# Side-chain requirements for a minibinder against a Pedobacter Hpt domain

A helical surface that mixes hydrophobic side chains with charged ones poses a chemical problem: a binder must cover the former without stranding the latter away from water or a partner. Here the surface belongs to an Hpt domain-containing protein from Pedobacter, and the binder is a helical protein of 74 residues. All structures and changes in binding described below come from calculation, not experiment.

Target sequence, possibly one domain of the protein: MVELEDSMQRPDSHFNFDRMYKYLGNDKESIKEILLMVLDELKLSVQKFEDHIFNGSLQEIKNTAHKLIGTTASVGLEKLCATAKKIEQIKYFDSETLQLLLSKLKTEASLVKKLIKSYLINS

Starting binder: NSEILSDEEQHKLFIILLKFYIRGQLSKKQRDALHAAKEAYSDAQENGASEEVQEALKAAYSSLLRKILKDAEQ

Predicted structure:
Amino acid sequence: MVELEDSMQRPDSHFNFDRMYKYLGNDKESIKEILLMVLDELKLSVQKFEDHIFNGSLQEIKNTAHKLIGTTASVGLEKLCATAKKIEQIKYFDSETLQLLLSKLKTEASLVKKLIKSYLINS
Amino acid sequence: NSEILSDEEQHKLFIILLKFYIRGQLSKKQRDALHAAKEAYSDAQENGASEEVQEALKAAYSSLLRKILKDAEQ
């Protein structure tokens, strides 16, 4: 008789393909189109964060983060999603904290862009 | 029977609406509703909920997809 551990908790991944397939299905053409759109939206989201932090616009920062959470979750970008959630949870404008979170988000976005491009070439 | 979409029709419409989402063409309420309904139906399928529950969630999901599409096209 084999006993299995009842849950497997793993750290957030940079790009979880299995979660992406579960959410989007197996339609390769649709996945490709969505991933290309995600690349564009990552760039725009970073620009929006930079602008809104410069302007001190906390509500717009939280709005940008909220949309990014859904975008990244839909394609299995778990670490990027987690950073966006931390930004959305900020209650008070604190430029130093927001700049640190944005720096982390930009570093992860740069890695994820490479992973998405590699996926699109190899699929 | 235009109220309930087939699985294939639901998938195609979901992908269309996700593209609207990423392009910023859905409101926050629409985005939250889309994700919640997708998760509720998917979870019911994975967890083996009763056929009655799965059919109800499928119908609610179909109705929501159509409503979001109609509203987004205005």

Each trial alters the parent sequence, meaning the best binder so far, and is judged against it. Substitutions are always in the binder.

## 1. Positions 11 and 38

His11 to Val is paired with Lys38 to Asp. The histidine, in helix 1, rests on target Leu24, and the lysine, in helix 2, on target Tyr23. The pair is predicted to weaken binding greatly, and no reliable complex emerges. Both replacements are shorter and may fail to reach these neighbors.

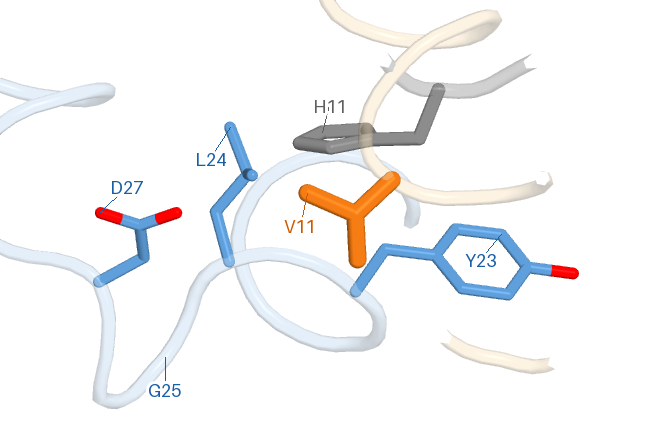
His11 to Val near target Tyr23, Leu24 and Gly25, with the old side chain gray, the new one orange and target residues blue. Each close-up shows one of several predicted models, with close polar atoms joined by dashes; the text follows the consensus of the predictions, so the two can differ.

## 2. Positions 24 and 32

This trial changes Gly24 to Ala, in a loop grazing target Lys67, and Asp32 to Gln, at a helix 2 position hydrogen-bonded to target His66. The variant scores far below the parent, and its placement is uncertain. The loop may need glycine's conformational freedom, or His66 may prefer the short carboxylate.

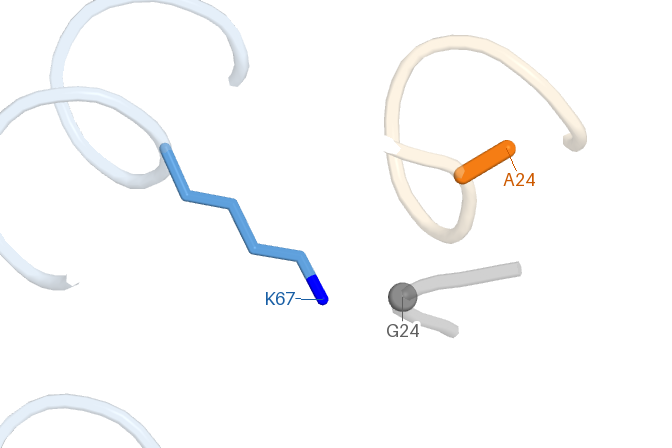
Gly24 to Ala beside target Lys67.

## 3. Positions 15 and 31

Ile15, which lies against target Leu24 and Ser30, becomes Phe, while Arg31, against target Lys67, becomes Gln. The combination is computed to be unfavorable. Phe15 additionally reaches target Ile34, but Gln31 finds no lasting partner, and binder Leu18 and Tyr21 lose target Ser74 and Lys67, respectively. The bulkier ring may displace its neighbors along helix 1, although neither substitution is isolated.

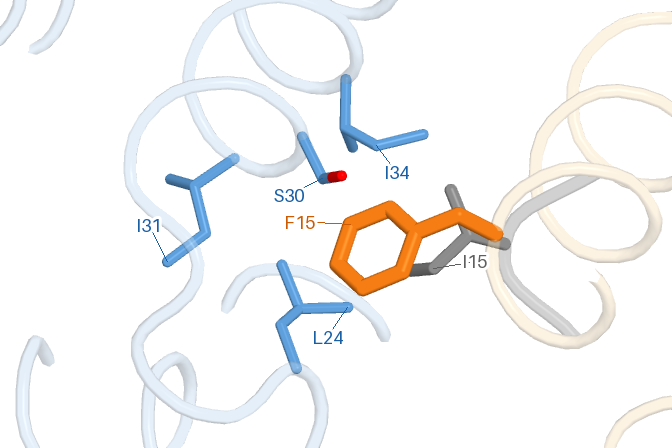
Ile15 to Phe among target Leu24, Ser30 and Ile34.

## 4. Positions 23, 31 and 46

The substitutions are Arg23 to Tyr, Arg31 to Lys and Glu46 to Lys. The arginines contact target Met37 and Lys67, respectively, and the glutamate forms a salt bridge with target Lys22. In silico the variant underperforms badly, with no dependable binding geometry. Charge reversal at position 46 is a plausible contributor, since it would set lysine against lysine.

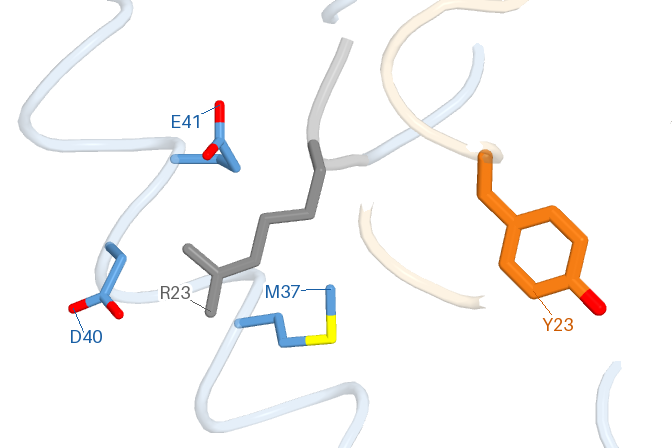
Arg23 to Tyr, overlaid on the parent's pose, near target Met37, Asp40 and Glu41.

## 5. Positions 31 and 35

Arg31 to Gln, at the contact with target Lys67, now accompanies His35 to Met. The histidine hydrogen-bonds to target Tyr23 and touches both it and Gly70. This pair is predicted to strengthen binding and becomes the parent sequence.

Met35 lies against target Tyr23 and Ser74, while Gln31 again has no stable contact. Binder Glu39 now hydrogen-bonds to Tyr23, and binder Lys28 reaches target Ile69. Flexible methionine may fit beside the aromatic ring, and removing arginine may ease repulsion from Lys67; the two effects cannot be separated.

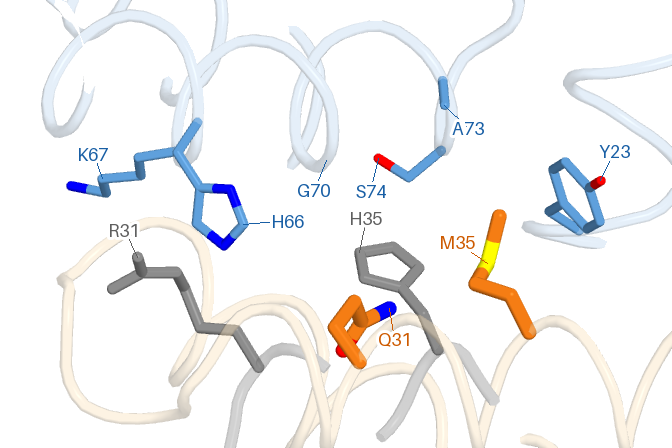
His35 to Met and Arg31 to Gln, with target Tyr23, His66, Lys67 and Ser74.

## 6. Positions 21 and 23

Tyr21 to Phe is combined with Arg23 to Lys, whose position faces target Met37. The tyrosine covers target Lys67, Gly70 and Thr71 and hydrogen-bonds to the Lys67 backbone. The result scores below the parent. Lys23 keeps Met37, but Phe21 loses the hydrogen bond and Thr71. A ring this large may be less suitable without its hydroxyl, though the lysine could share responsibility.

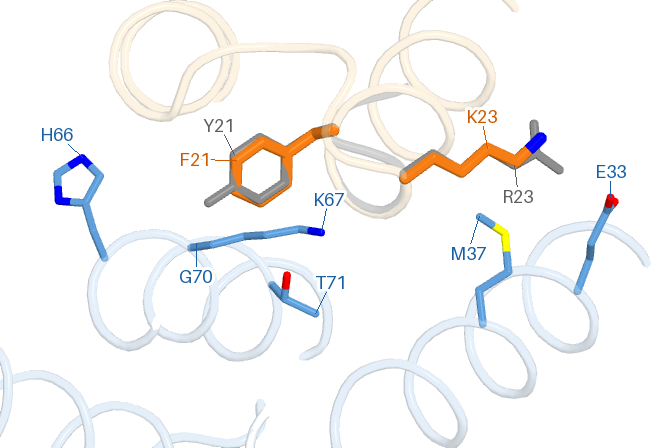
Tyr21 to Phe and Arg23 to Lys, with target Met37, Lys67, Gly70 and Thr71.

## 7. Positions 19 and 35

Here the changes are Lys19 to Tyr and Met35 to Leu. The lysine lies along target Ile34 and Met37 and forms a salt bridge with Glu33; the methionine meets target Tyr23 and Ser74. The pair is computed to be strongly unfavorable and yields no credible complex. Tyrosine cannot reproduce lysine's flexible chain and charged tip, and branched leucine may also fit poorly.

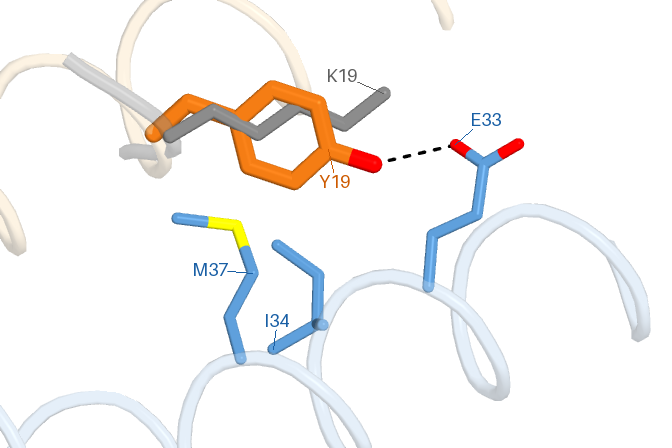
Lys19 to Tyr beside target Glu33, Ile34 and Met37.

## 8. Position 14

Phe14 to Tyr adds a hydroxyl to a helix 1 ring that contacts target Tyr23. Predicted binding is essentially unchanged, and the parent is kept. Tyr14 adds contact with target Leu24 and a hydrogen bond to Ser74, while binder Met35 loses Tyr23 amid other small rearrangements. The new bond may merely repay the cost of taking the hydroxyl out of water.

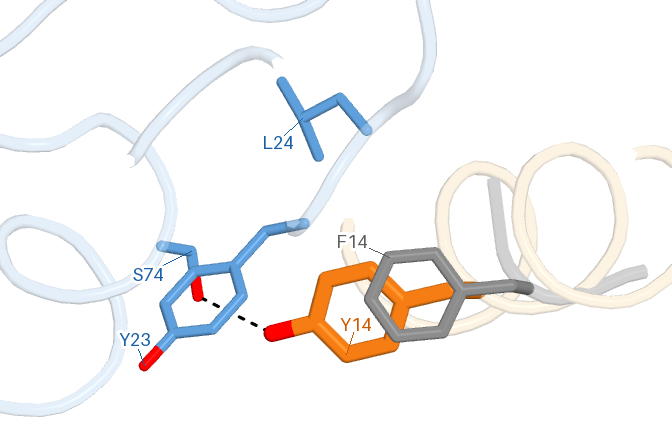
Phe14 to Tyr with target Tyr23, Leu24 and Ser74.

## 9. Positions 11, 19 and 21

Helix 1 receives His11 to Val, Lys19 to Val and Tyr21 to Thr. The original residues engage target Leu24, the Glu33 to Met37 patch, and Lys67 with its neighbors, respectively. The variant is predicted to weaken binding severely and cannot be placed with confidence. These short, β-branched residues would give up reach and the salt bridge, and they also suit helices poorly.

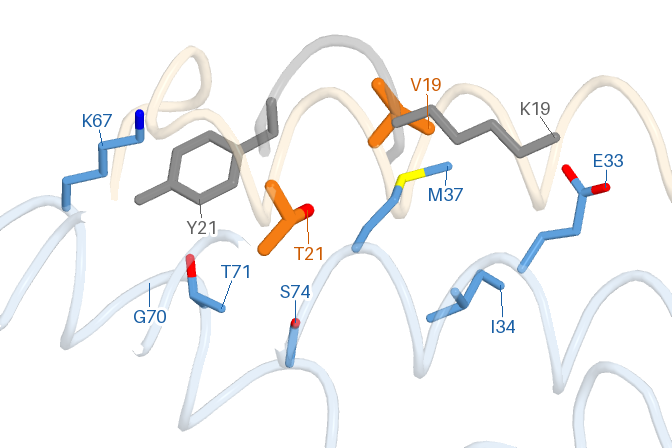
Tyr21 to Thr and Lys19 to Val, with target Glu33, Met37, Lys67 and Gly70.

## 10. Position 18

Leu18 to Ile exchanges isomers at a helix 1 position touching target Ile34 and Ser74. The substitution underperforms the parent in silico. Ile18 retains only Ser74, and binder Ile22 also loses Ile34. Because hydrophobicity hardly changes, shape is the likely cause: branching nearer the backbone appears to leave Ile34 less well covered.

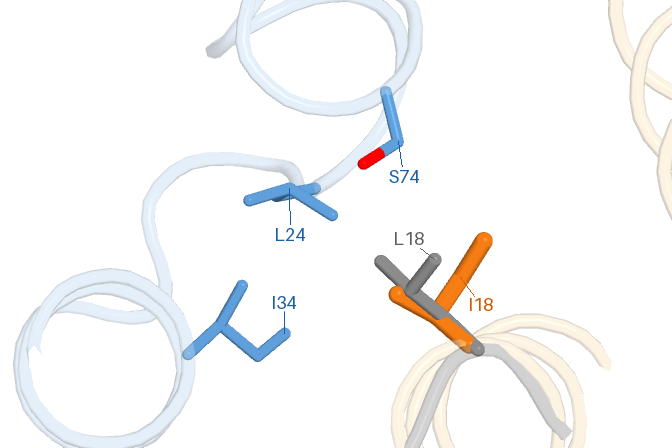
Leu18 to Ile among target Leu24, Ile34 and Ser74.

## 11. Positions 23, 24 and 35

Arg23 to Tyr and Gly24 to Ala, at positions near target Met37 and Lys67, are joined by Met35 to Ile, beside target Tyr23 and Ser74. This set scores far below the parent, without a trustworthy pose. The first two substitutions each appeared in an earlier poor combination, which casts suspicion on them but isolates neither.

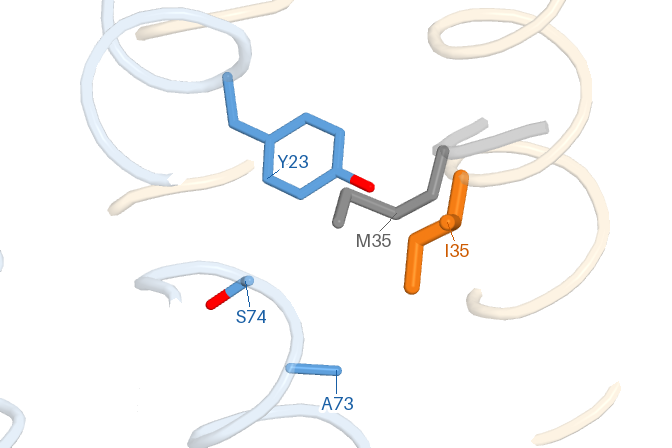
Met35 to Ile, overlaid on the parent's pose, near target Tyr23, Ala73 and Ser74.

## 12. Positions 21 and 35

Tyr21 to Glu and Met35 to Glu place acids where the parent covers target Lys67, Gly70 and Thr71, and target Tyr23 and Ser74, respectively. The computed effect is highly unfavorable. The binder shifts, Glu21 only brushes the surface, and Glu35 has no persistent contact. Binder Ile22 also loses its backbone hydrogen bond to Lys67. This largely uncharged patch probably cannot compensate carboxylates for lost hydration, despite the nearby lysine.

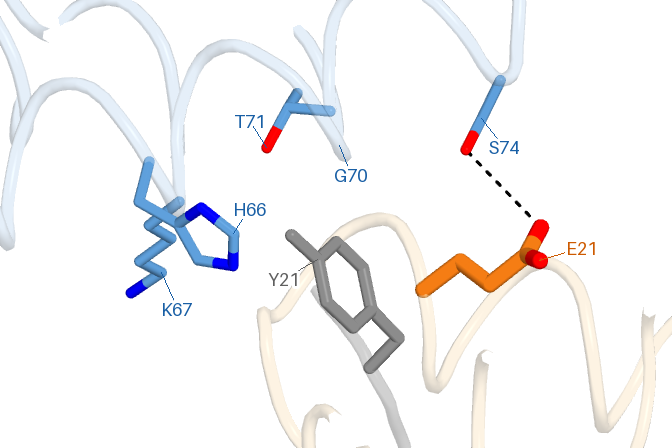
Tyr21 to Glu near target Lys67, Gly70, Thr71 and Ser74.

## 13. Position 28

Lys28 to Ile alters a helix 2 residue that lies on target His66 and Ile69. The change is predicted to weaken binding. Ile28 keeps His66 but trades Ile69 for Lys67. Binder Ile15, Tyr21 and Met35 all lose some contact, and a new salt bridge from binder Arg23 to target Glu33 evidently does not compensate. This polar edge may suit a long, flexible side chain better.

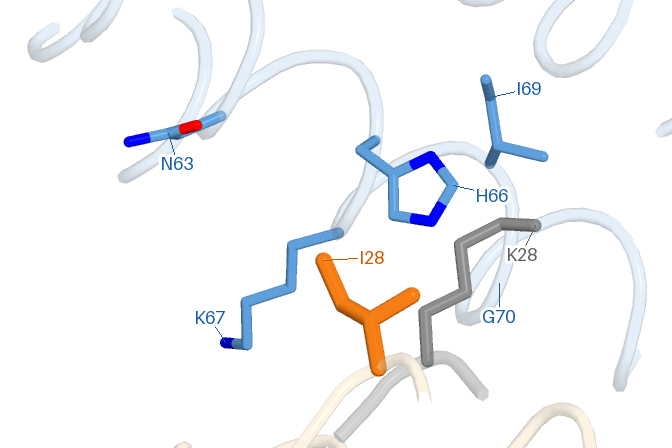
Lys28 to Ile with target His66, Lys67 and Ile69.

## 14. Position 11

His11 to Met replaces a ring that touches target Leu24 and hydrogen-bonds to its backbone. The variant outperforms the parent in silico and is carried forward. Met11 gives up the hydrogen bond but spreads across target Tyr23, Leu24 and Gly25, while binder Tyr21 gains hydrogen bonds to the backbone of target His66 and Gly70. Broader nonpolar coverage is the likely benefit, something the shorter valine tried earlier could hardly supply.

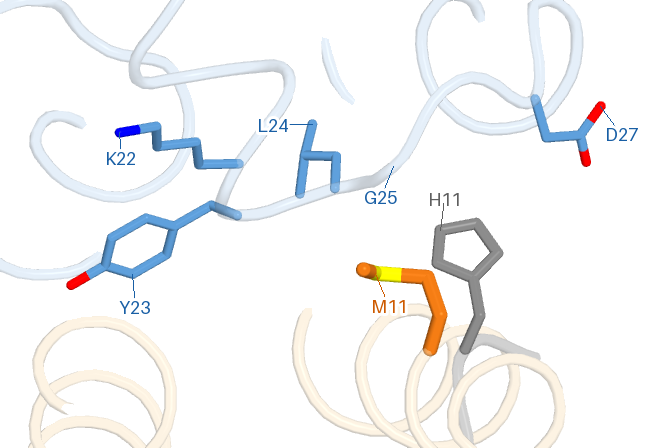
His11 to Met along target Tyr23, Leu24 and Gly25.

## 15. Positions 15, 19 and 39

This trial combines Ile15 to Leu, Lys19 to Trp and Glu39 to Tyr. The isoleucine contacts target Leu24, Ser30 and Ile34, the lysine pairs with target Glu33, and the glutamate hydrogen-bonds to target Tyr23. A large loss of binding is predicted, and no convincing pose is found. Removing the salt bridge may again be costly, as every variant lacking Lys19 has fared poorly, though always alongside other changes.

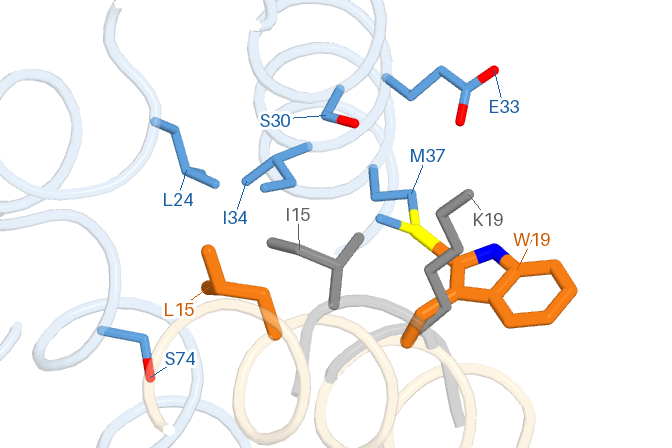
Ile15 to Leu and Lys19 to Trp, with target Leu24, Glu33, Ile34 and Met37.

## 16. Positions 21, 42 and 56

Tyr21 to Leu is made with Ser42 to Val and Ala56 to Arg. The tyrosine hydrogen-bonds to the backbone of target His66, Lys67 and Gly70, the serine just reaches target Lys22, and the alanine, in helix 3, lies off the interface. The variant scores above the parent and replaces it.

Leu21 touches only target Gly70, Val42 sits against target Lys22 and Tyr23, and Arg56 makes no steady contact. Binder Gln31 gains a hydrogen bond to the target His66 backbone, while binder Glu39 loses its bond to Tyr23. Tyrosine's hydrogen bonds are therefore dispensable in this setting. Compact leucine may let the helices settle differently and valine may add useful packing, but neither is tested alone.

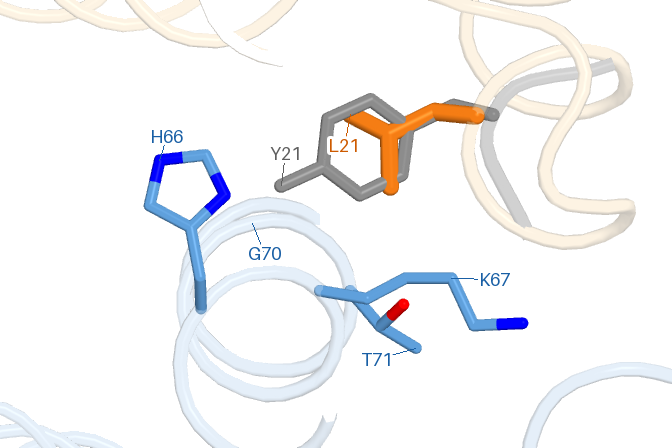
Tyr21 to Leu near target His66, Lys67, Gly70 and Thr71.

## The resulting design and the target's preferences

The best design carries Met11, Leu21, Gln31, Met35, Val42 and Arg56. It scores far above the starting binder, and its interface is modelled with confidence.

Final binder: NSEILSDEEQMKLFIILLKFLIRGQLSKKQQDALMAAKEAYVDAQENGASEEVQERLKAAYSSLLRKILKDAEQ

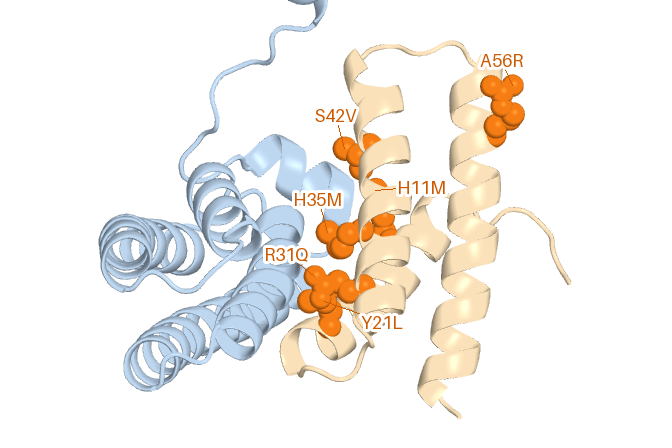
The final complex, with the target pale blue, the binder pale orange and the side chains that differ from the start as orange spheres.

The predictions favor a nonpolar face on helix 1, with binder Met11, Phe14, Ile15 and Leu18 covering target Tyr23, Leu24, Ile34 and Ser74. Single substitutions give the clearest evidence: methionine is preferred to histidine at 11, leucine to isoleucine at 18, and either phenylalanine or tyrosine serves at 14. Binder Ile22 extends this face to target Met37 and Thr71, while Leu21 and Met35 cover target Gly70, and Val42 meets Tyr23.

Around this face, the models favor polar partners: binder Lys19 for target Glu33, Lys28 for target Asn63, Gln31 and Asp32 for target His66, Lys38 for the target backbone at Lys22 and Tyr23, and Asp43 and Glu46 for target Arg19. They disfavor isoleucine at 28 and, on the weaker evidence of combined substitutions, acids at 21 and 35, loss of Lys19, charge reversal at 38 or 46, and replacement of Arg23 or Gly24.